Client: A glutamine on a target loop sits among the nanobody's aromatic side chains. What protein does it belong to?

Consultant: A bacterial YbaK/aminoacyl-tRNA synthetase-associated domain-containing protein. The structures and outcomes I describe all come from modelling, with no experiment behind them.

Client: The target sequence is: MITKVTDYLTKLGINYTLLHHPAVVTTEESKQIVHVDNCASCKSLYVKDKKSDNYYMVVLPFDKRADMRGLAAYVGCAKFEFATEEKLFADLGVHRGSVSPYAFLNEDTTKYSAPLLIDREVWNAERVKFHPCDNTATVVVTLVDFKKFIASINKQTIVVDD

The starting nanobody is: QVQLVESGGGLVQPRGSLRLSCAASGFTSRILFMSWYRQAPGKEREMVSTILVRTKPPNYSDSVKGRFTISRDNAKNTVYLHMNSLKPEDTAVYYCNAYTRGGNPWGQGTQVTVSS

Structure prediction before any mutation:
């Protein structure tokens, strides 16, 4: 999976830094092991509307608690819930702990394309880092290049505020 | 099923204004939010603006913020893109998109050309 992500970024002319490290599972491990100056640390969640099969990826700053009701309100829904492990793997080809926007490369967009809800603090960062669908590596790009990646996959993107 | 039809594109001079329309029909009660995208020659399709529920402000790309305004007329099931202070860089095919509980339909697009 790492090579699929880095090959795609290279194809777009994106300059990235690839960091290899031991598998990181918790927020605290990530902060200690994968430190990058002037870079937003993020968490990525795969969620659904409780009442339908509408799925979303939510990207927040690492330390921010997900407000499942507040985020759902942006798209006219009452509350989000987490996608099942089975559905996450079926849609994005990743397991919990390795969810990232790079998993969108695994989507079958002929069937469904989940929108991206992204926190404005992340969307205004200088650089962002995400796992390339593998929690033993981290990809660092500028925000401009991250937006180029998102544009390249025609990902519907909603910037959310506090 | 939701169908989208764009209109209002055309040729305009720099610093001019134009209003695009996206009329929605069919199962419009299933629409959760609507967006405008654009694709310039040789470039990838990019988001321009997204209109959300009434209690949330619209989203705009950095390149159009302050110049473009997205609005909605619920009685007509129509979303508008009010484009002001147009630049040659705004030349593109503009597409309307809806995110619905039953799919993500696109319109056919409307050409906007800003002459230099």
């Amino acid at each position: 999976m790492i090579t699929k992500v880095t090959d795609y970024l290279t194809k777009l002319g994106i300059n990235y830094t690839l960091l290899h490290h031991p598998a990181v599972v918790t927020t605290e491990e990530s902060k200690q092991i994968v430190h990058v100056d002037n870079c937003a640390s993020c968490k990525s969640l795969y969620v659904k509307d409780k009442k339908s099969d509408n799925y979303y990826m939510v990207v927040l700053p690492f330390d921010k608690r997900a407000d499942m009701r507040g985020l759902a309100a942006y798209v006219g829904c009452a509350k989000f819930e987490f996608a099942t492990e089975e559905k996450l793997f079926a849609d994005l080809g990743v397991h919990r702990g390795s969810v990232s926007p790079y998993a969108f490369l695994n989507e079958d967009t002929t069937k469904y394309s989940a929108p991206l809800l992204i926190d404005r603090e992340v969307w205004n960062a200088e650089r962002v880092k995400f796992h390339p669908c593998d929690n033993t590596a981290t990809v660092v790009v500028t925000l401009v290049d991250f937006k180029k990646f998102i544009a390249s996959i025609n990902k519907q993107t909603i910037v959310v505020d506090d | 099923q939701v169908q989208l039809v764009e209109s209002g594109g055309g040729l305009v001079q720099p610093r001019g204004s134009l209003r695009l329309s996206c009329a929605a029909s069919g199962f419009t009660s299933r629409i959760l939010f609507m967006s405008w995208y654009r694709q310039a020659p040789g470039k990838e399709r990019e988001m321009v603006s997204t209109i959300l529920v009434r209690t949330k402000p619209p989203n705009y790309s950095d390149s159009v913020k302050g110049r473009f305004t997205i609005s909605r007329d619920n009685a007509k099931n129509t979303v508008y893109l009010h484009m002001n202070s147009l630049k040659p860089e705004d030349t593109a095919v503009y597409y309307c998109n809806a995110y619905t509980r039953g799919g993500n339909p696109w319109g056919q697009g409307t050409q906007v050309t800003v002459s230099s």

Consultant: That glutamine is the target's Gln156. Numbering runs sequentially along each chain, without an antibody scheme. Each variant is compared with the reference, meaning the best design so far.

Client: What does Ala98→Tyr do? This CDR3 alanine has no steady contact with the target.

Consultant: It is predicted to be harmful, and the model finds no reliable binding pose. The contacts don't explain why, though a large ring may disturb the base of the loop.

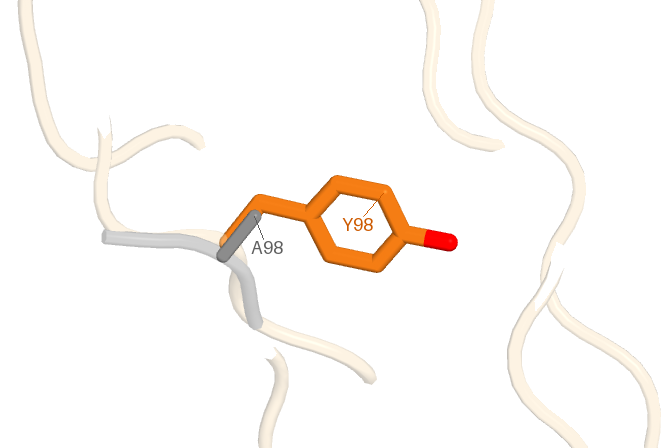
Ala98→Tyr has no target residue near enough to draw; close-ups show old side chains in gray, new ones in orange and target residues in blue. Each close-up shows one of several predicted models, with close polar atoms joined by dashes; the description keeps to bonds found in a majority of the models.

Client: And Leu32→Glu in CDR1, where leucine grazes the target's Asn54, Tyr56 and Val75?

Consultant: That variant ranks worse, and its placement is uncertain. A carboxylate probably pays to shed water beside this partly nonpolar patch, with no positive partner to compensate.

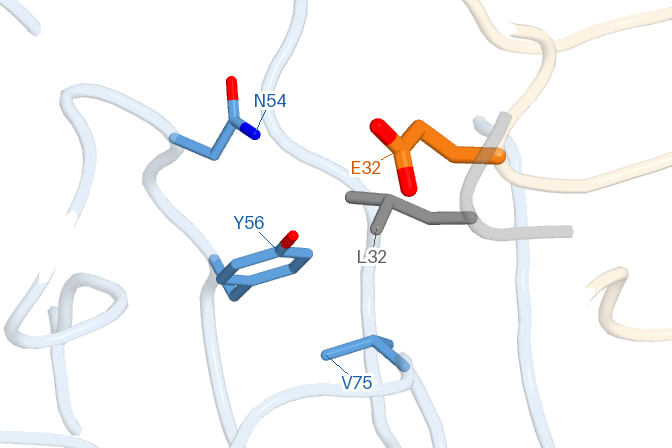
Leu32→Glu beside target Asn54, Tyr56 and Val75.

Client: In CDR2, Thr50 lightly touches the target's Thr157 and Ile158. How does Thr50→Ile fare?

Consultant: It comes out ahead in the prediction and becomes the reference. Isoleucine makes the same light contacts, while framework Tyr37 gains packing against target Asn154. Keeping the branched shape but trading the hydroxyl for hydrocarbon plausibly suits the neighbouring Ile158.

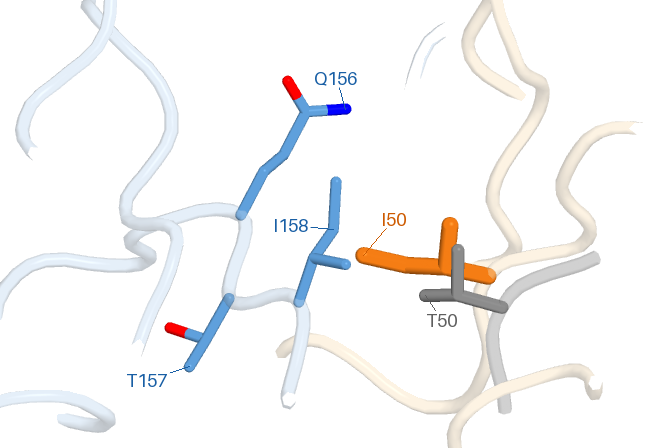
Thr50→Ile with target Gln156, Thr157 and Ile158.

Client: What about Phe33→Tyr + Asn97→Leu? In CDR1, Phe33 rests on target Val75, Pro115, Gln156 and Ile158, while Asn97 in CDR3 hydrogen-bonds to Gln156.

Consultant: Computed binding goes down sharply, with no dependable pose. Leucine cannot keep that hydrogen bond, and tyrosine brings a hydroxyl into largely nonpolar surroundings. Either could be responsible.

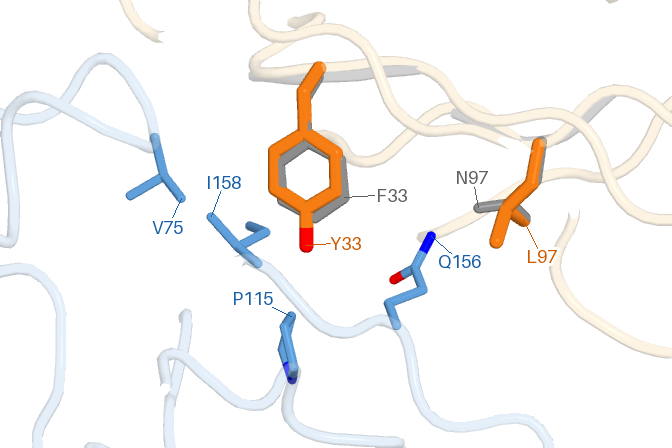
Phe33→Tyr + Asn97→Leu, laid onto the reference pose, with target Val75, Pro115, Gln156 and Ile158.

Client: Take Leu32→Phe + Lys56→Ser. Leu32 now lies against target Cys77, and the binder's Lys56, in CDR2, against target Tyr74.

Consultant: The pair ranks far worse and cannot be placed with confidence. Phenylalanine may be too bulky, or serine too short to cover the tyrosine ring as lysine's long chain does.

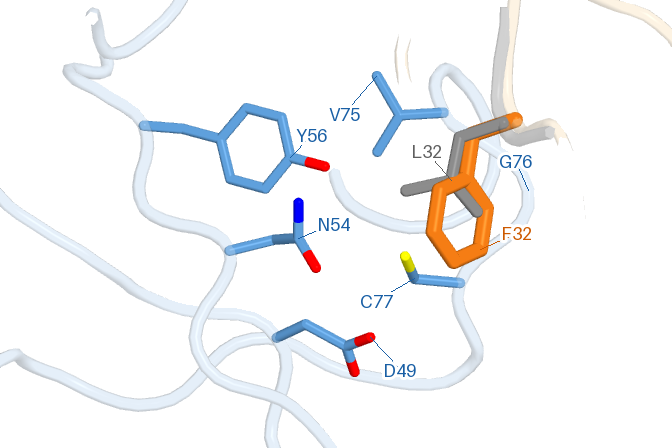
Leu32→Phe from this pair, laid onto the reference pose, near target Asn54, Tyr56, Val75 and Cys77.

Client: Pro57 in CDR2 makes no lasting target contact. What happens with Pro57→Ala?

Consultant: Computed binding goes up substantially, making this the reference. Alanine itself only brushes target Tyr74, but the interface shifts. The binder's Leu32 gains packing on Gly76 and its Leu52 on Val75, and its Met47 backbone hydrogen-bonds to Asn154. Meanwhile, binder Phe33 loses Val75, and Tyr37 loses Asn154 and Gln156. Removing proline's backbone constraint may let the loop settle more favorably.

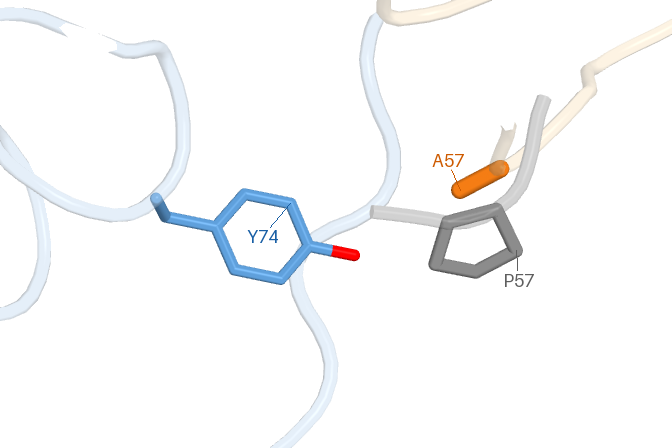
Pro57→Ala next to target Tyr74.

Client: Ile50 now packs against the target's Gln156 and Ile158. How about Ile50→Met?

Consultant: It falls far behind in the prediction, without a trustworthy pose. Being hydrophobic is apparently not enough, since the longer, more flexible methionine may fit poorly where a compact, branched side chain sits.

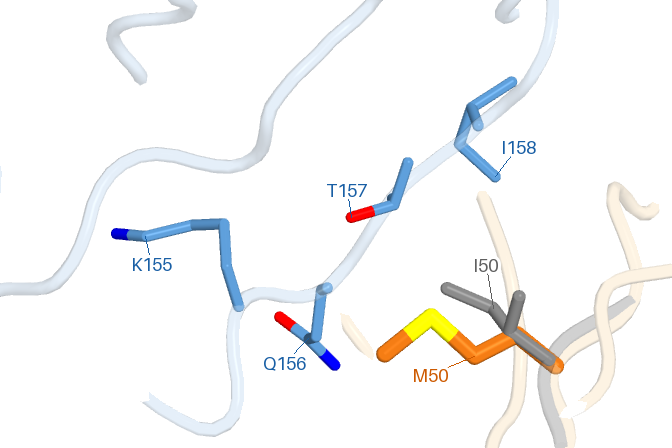
Ile50→Met, laid onto the reference pose, with target Gln156, Thr157 and Ile158.

Client: And Ile50→His + Leu52→Ile? Alongside Ile50's contacts, the binder's Leu52 in CDR2 leans on target Tyr74 and Val75.

Consultant: This is predicted to be very harmful, and no convincing pose emerges. A polar ring at 50 and a shifted branch at 52 could each spoil the nonpolar fit, but their effects cannot be separated.

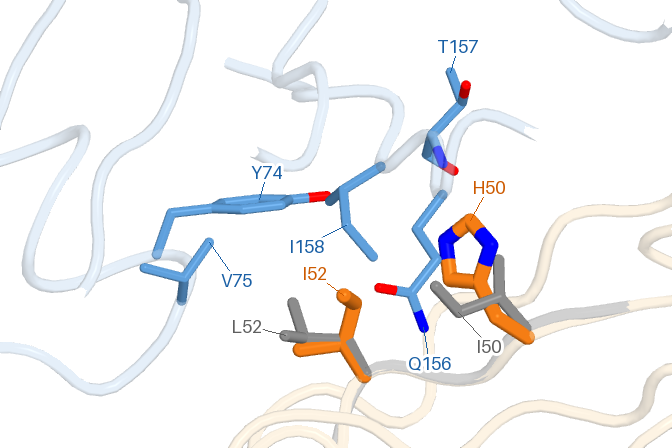
Ile50→His + Leu52→Ile, laid onto the reference pose, with target Tyr74, Val75, Gln156 and Ile158.

Client: What of Phe33→Tyr + Arg54→Leu? Phe33 contacts target Pro115, Gln156 and Ile158, and the binder's Arg54 in CDR2 hydrogen-bonds to the backbone of target Ala73.

Consultant: The variant ranks much worse, with its position unresolved. Leucine has no side-chain donor for that backbone, though the added hydroxyl at 33 could matter just as much.

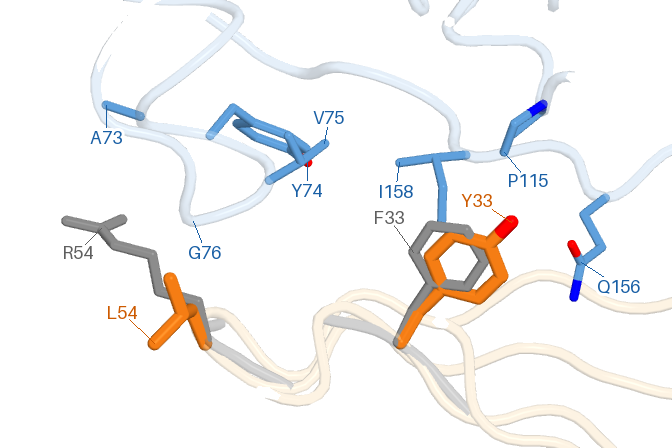
Phe33→Tyr + Arg54→Leu, laid onto the reference pose, with target Ala73, Pro115, Gln156 and Ile158.

Client: Suppose only the arginine bonded to Ala73 changes, with Arg54→Asp?

Consultant: Computed binding drops steeply, and the model settles on no clear pose. Target Ala73 lies near the end of a helix, where exposed carbonyl oxygens tend to welcome a positive donor. Aspartate is short, negative and unable to donate, which probably explains the loss.

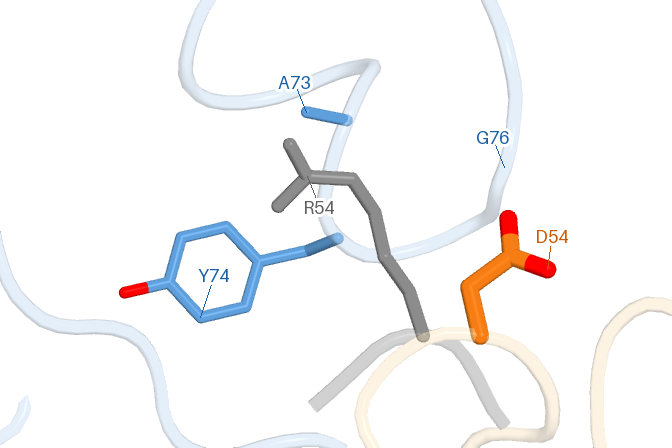
Arg54→Asp with target Ala73, Tyr74 and Gly76.

Client: How does Leu32→Ile + Tyr99→His do? Leu32 sits on target Gly76. In CDR3, Tyr99 packs against target Asn54, Tyr56 and Pro115 and hydrogen-bonds to Tyr112.

Consultant: The combination is predicted to be helpful and becomes the reference. Ile32 skims target Tyr56, Val75 and Gly76. His99 keeps the three packing partners but hydrogen-bonds to Tyr56 instead, and binder Arg101 gains packing on target Ser52. The smaller ring may sit more comfortably, although neither substitution can be credited alone.

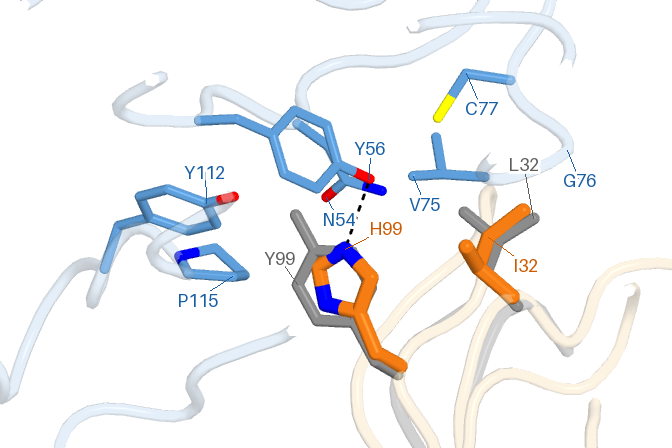
Leu32→Ile + Tyr99→His with target Asn54, Tyr56, Val75, Gly76, Tyr112 and Pro115.

Client: Consider Phe33→Tyr + Ile50→Thr. Both original residues contact target Gln156 and Ile158, and Phe33 also reaches Pro115.

Consultant: It comes out far behind in the prediction, lacking a credible pose. Two added hydroxyls may make this shared patch too polar. Tyr33 has now appeared in three poorly ranked pairs, which makes it suspect without isolating its effect.

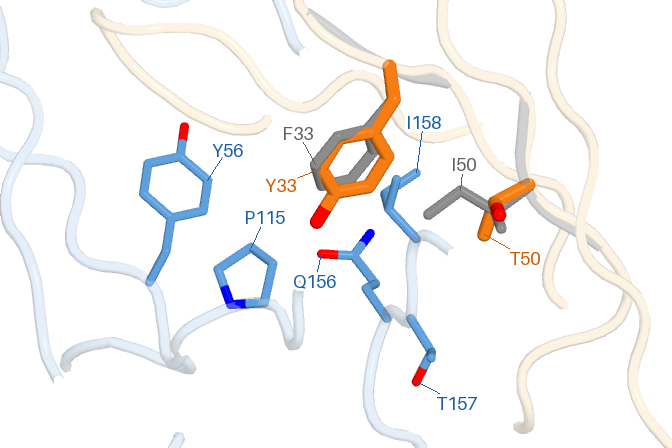
Phe33→Tyr + Ile50→Thr, laid onto the reference pose, with target Pro115, Gln156 and Ile158.

Client: His99 fits against target Asn54, Tyr56 and Pro115, with its hydrogen bond to Tyr56. What does His99→Ser give?

Consultant: A large fall in computed binding, and no secure placement. Serine can hydrogen-bond, but it is probably too small to fill the space that histidine or tyrosine occupies.

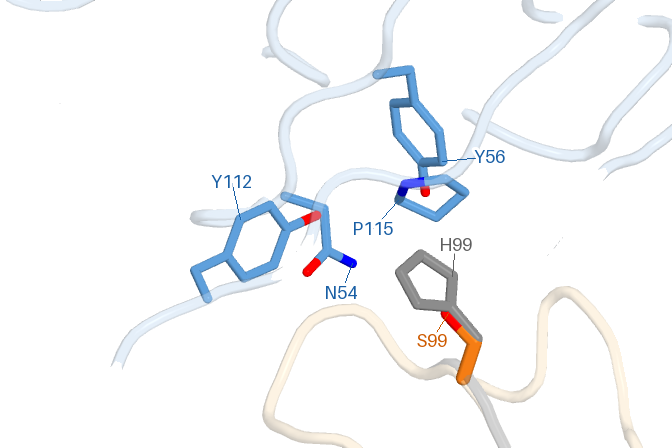
His99→Ser, laid onto the reference pose, with target Asn54, Tyr56, Tyr112 and Pro115.

Client: And Ile50→Asn, replacing the side chain that rests on target Gln156 and Ile158?

Consultant: It ranks far worse. Asparagine does form a hydrogen bond to the backbone of target Thr157, but it gives up isoleucine's packing. The new bond seemingly cannot repay the lost nonpolar contact and the cost of taking an amide out of water.

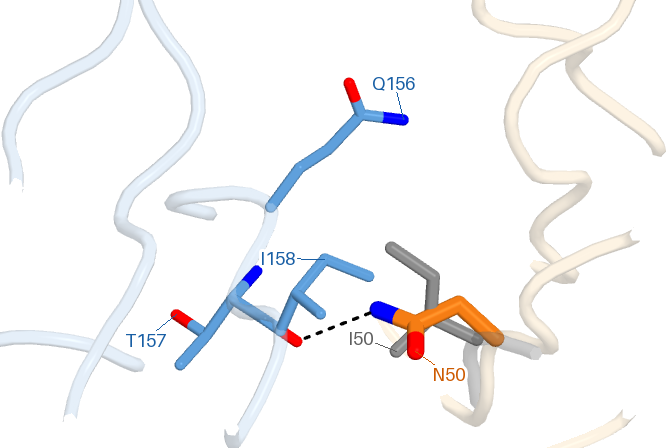
Ile50→Asn with target Gln156, Thr157 and Ile158.

Client: In CDR3, Arg101 forms a salt bridge with target Asp49, packs on Ser52 and hydrogen-bonds to the Gly76 backbone. What about Arg101→Ser?

Consultant: It is predicted to be harmless, ranking about level, so the reference keeps arginine. Serine only grazes target Ser52 and Asn54, while the binder's Arg30 picks up a hydrogen bond to the Gly76 backbone. That may compensate, and a salt bridge exposed to water often contributes little.

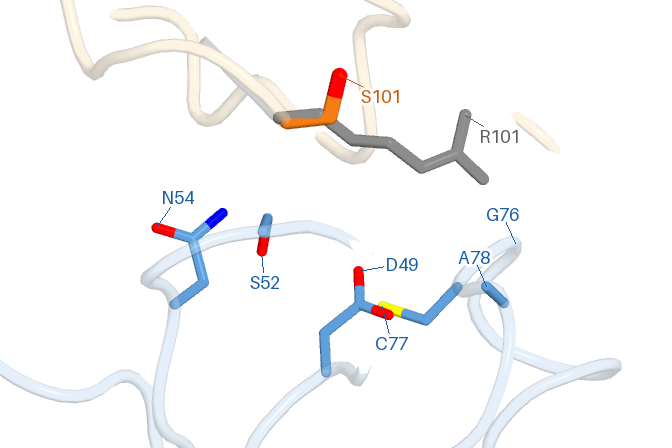
Arg101→Ser with target Asp49, Ser52, Asn54 and Gly76.

Client: How about Ile50→Thr + His99→Gln? Ile50 covers target Gln156 and Ile158, and His99 meets target Asn54, Tyr56 and Pro115.

Consultant: The pair is predicted to be strongly harmful and yields no reliable pose. Threonine offers less nonpolar surface, and glutamine keeps hydrogen-bonding groups but lacks a ring. Either or both may account for it.

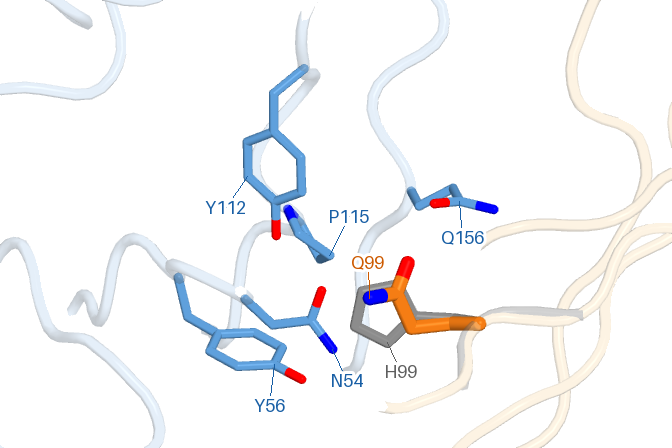
His99→Gln from this pair, laid onto the reference pose, with target Asn54, Tyr56, Tyr112 and Pro115.

Client: Asn59 in CDR2 hydrogen-bonds to the backbone of target Thr157. What is the effect of Asn59→Val?

Consultant: Computed binding goes down markedly. Valine makes only slight contact with target Thr157 and Val159. Binder Ile50 loses its packing on Ile158, and binder Lys65 is no longer near the like-charged target Lys147. The asparagine's bond likely holds CDR2 against this strand, which valine's side chain cannot do.

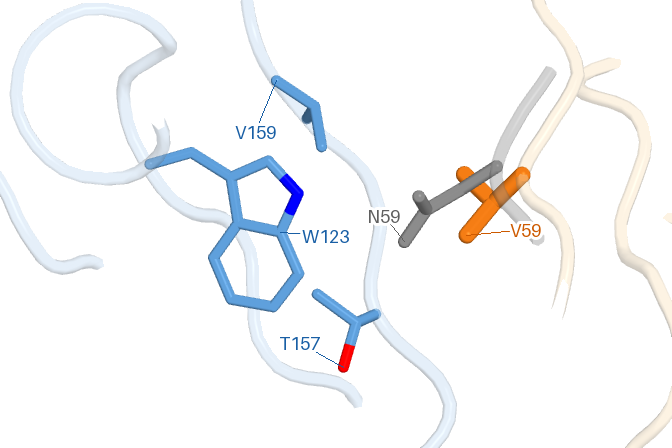
Asn59→Val with target Trp123, Thr157 and Val159.

Client: Which design is best overall?

Consultant: The one carrying Leu32→Ile + Thr50→Ile + Pro57→Ala + Tyr99→His. It ranks far better than the start, and its predicted interface is confident.

Its sequence is: QVQLVESGGGLVQPRGSLRLSCAASGFTSRIIFMSWYRQAPGKEREMVSIILVRTKAPNYSDSVKGRFTISRDNAKNTVYLHMNSLKPEDTAVYYCNAHTRGGNPWGQGTQVTVSS

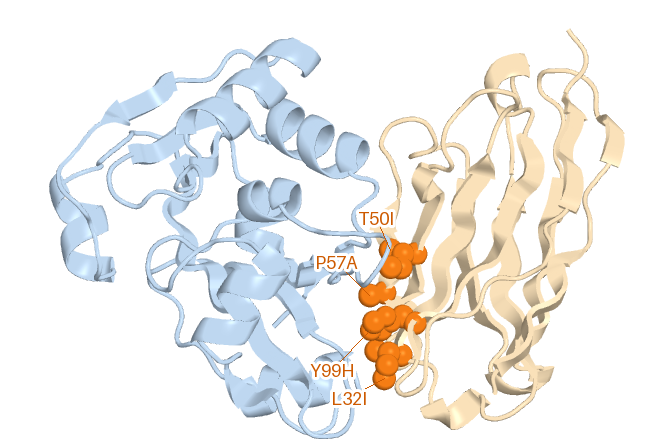
The final complex, with the target pale blue, the binder pale orange and side chains that differ from the start as orange spheres.

Client: So what does this target want from a binder?

Consultant: The predictions favor close nonpolar packing bordered by well-placed hydrogen bonds. Around target Pro115, Gln156 and Ile158, that means phenylalanine at binder position 33 and compact, branched isoleucine at 50. Binder Leu52 extends the cover to Tyr74 and Val75, while Ser35 and Asn97 hydrogen-bond to Gln156 and the framework backbone bonds to Asn154. The roles of binder positions 33, 35, 52 and 97 rest on contacts or paired substitutions, so they are less certain.

The model also prefers a hydrogen-bonding ring at binder 99 against target Tyr56, a long positive donor at binder 54 for the Ala73 backbone, and asparagine at 59 for the Thr157 backbone. Alanine is favored over proline at 57, and leucine or isoleucine suits 32. The salt bridge from binder 101 appears dispensable.

What the predictions disfavor in the binder is an acidic side chain at 32 or 54, tyrosine at 98, methionine or asparagine at 50, serine at 99, and valine at 59.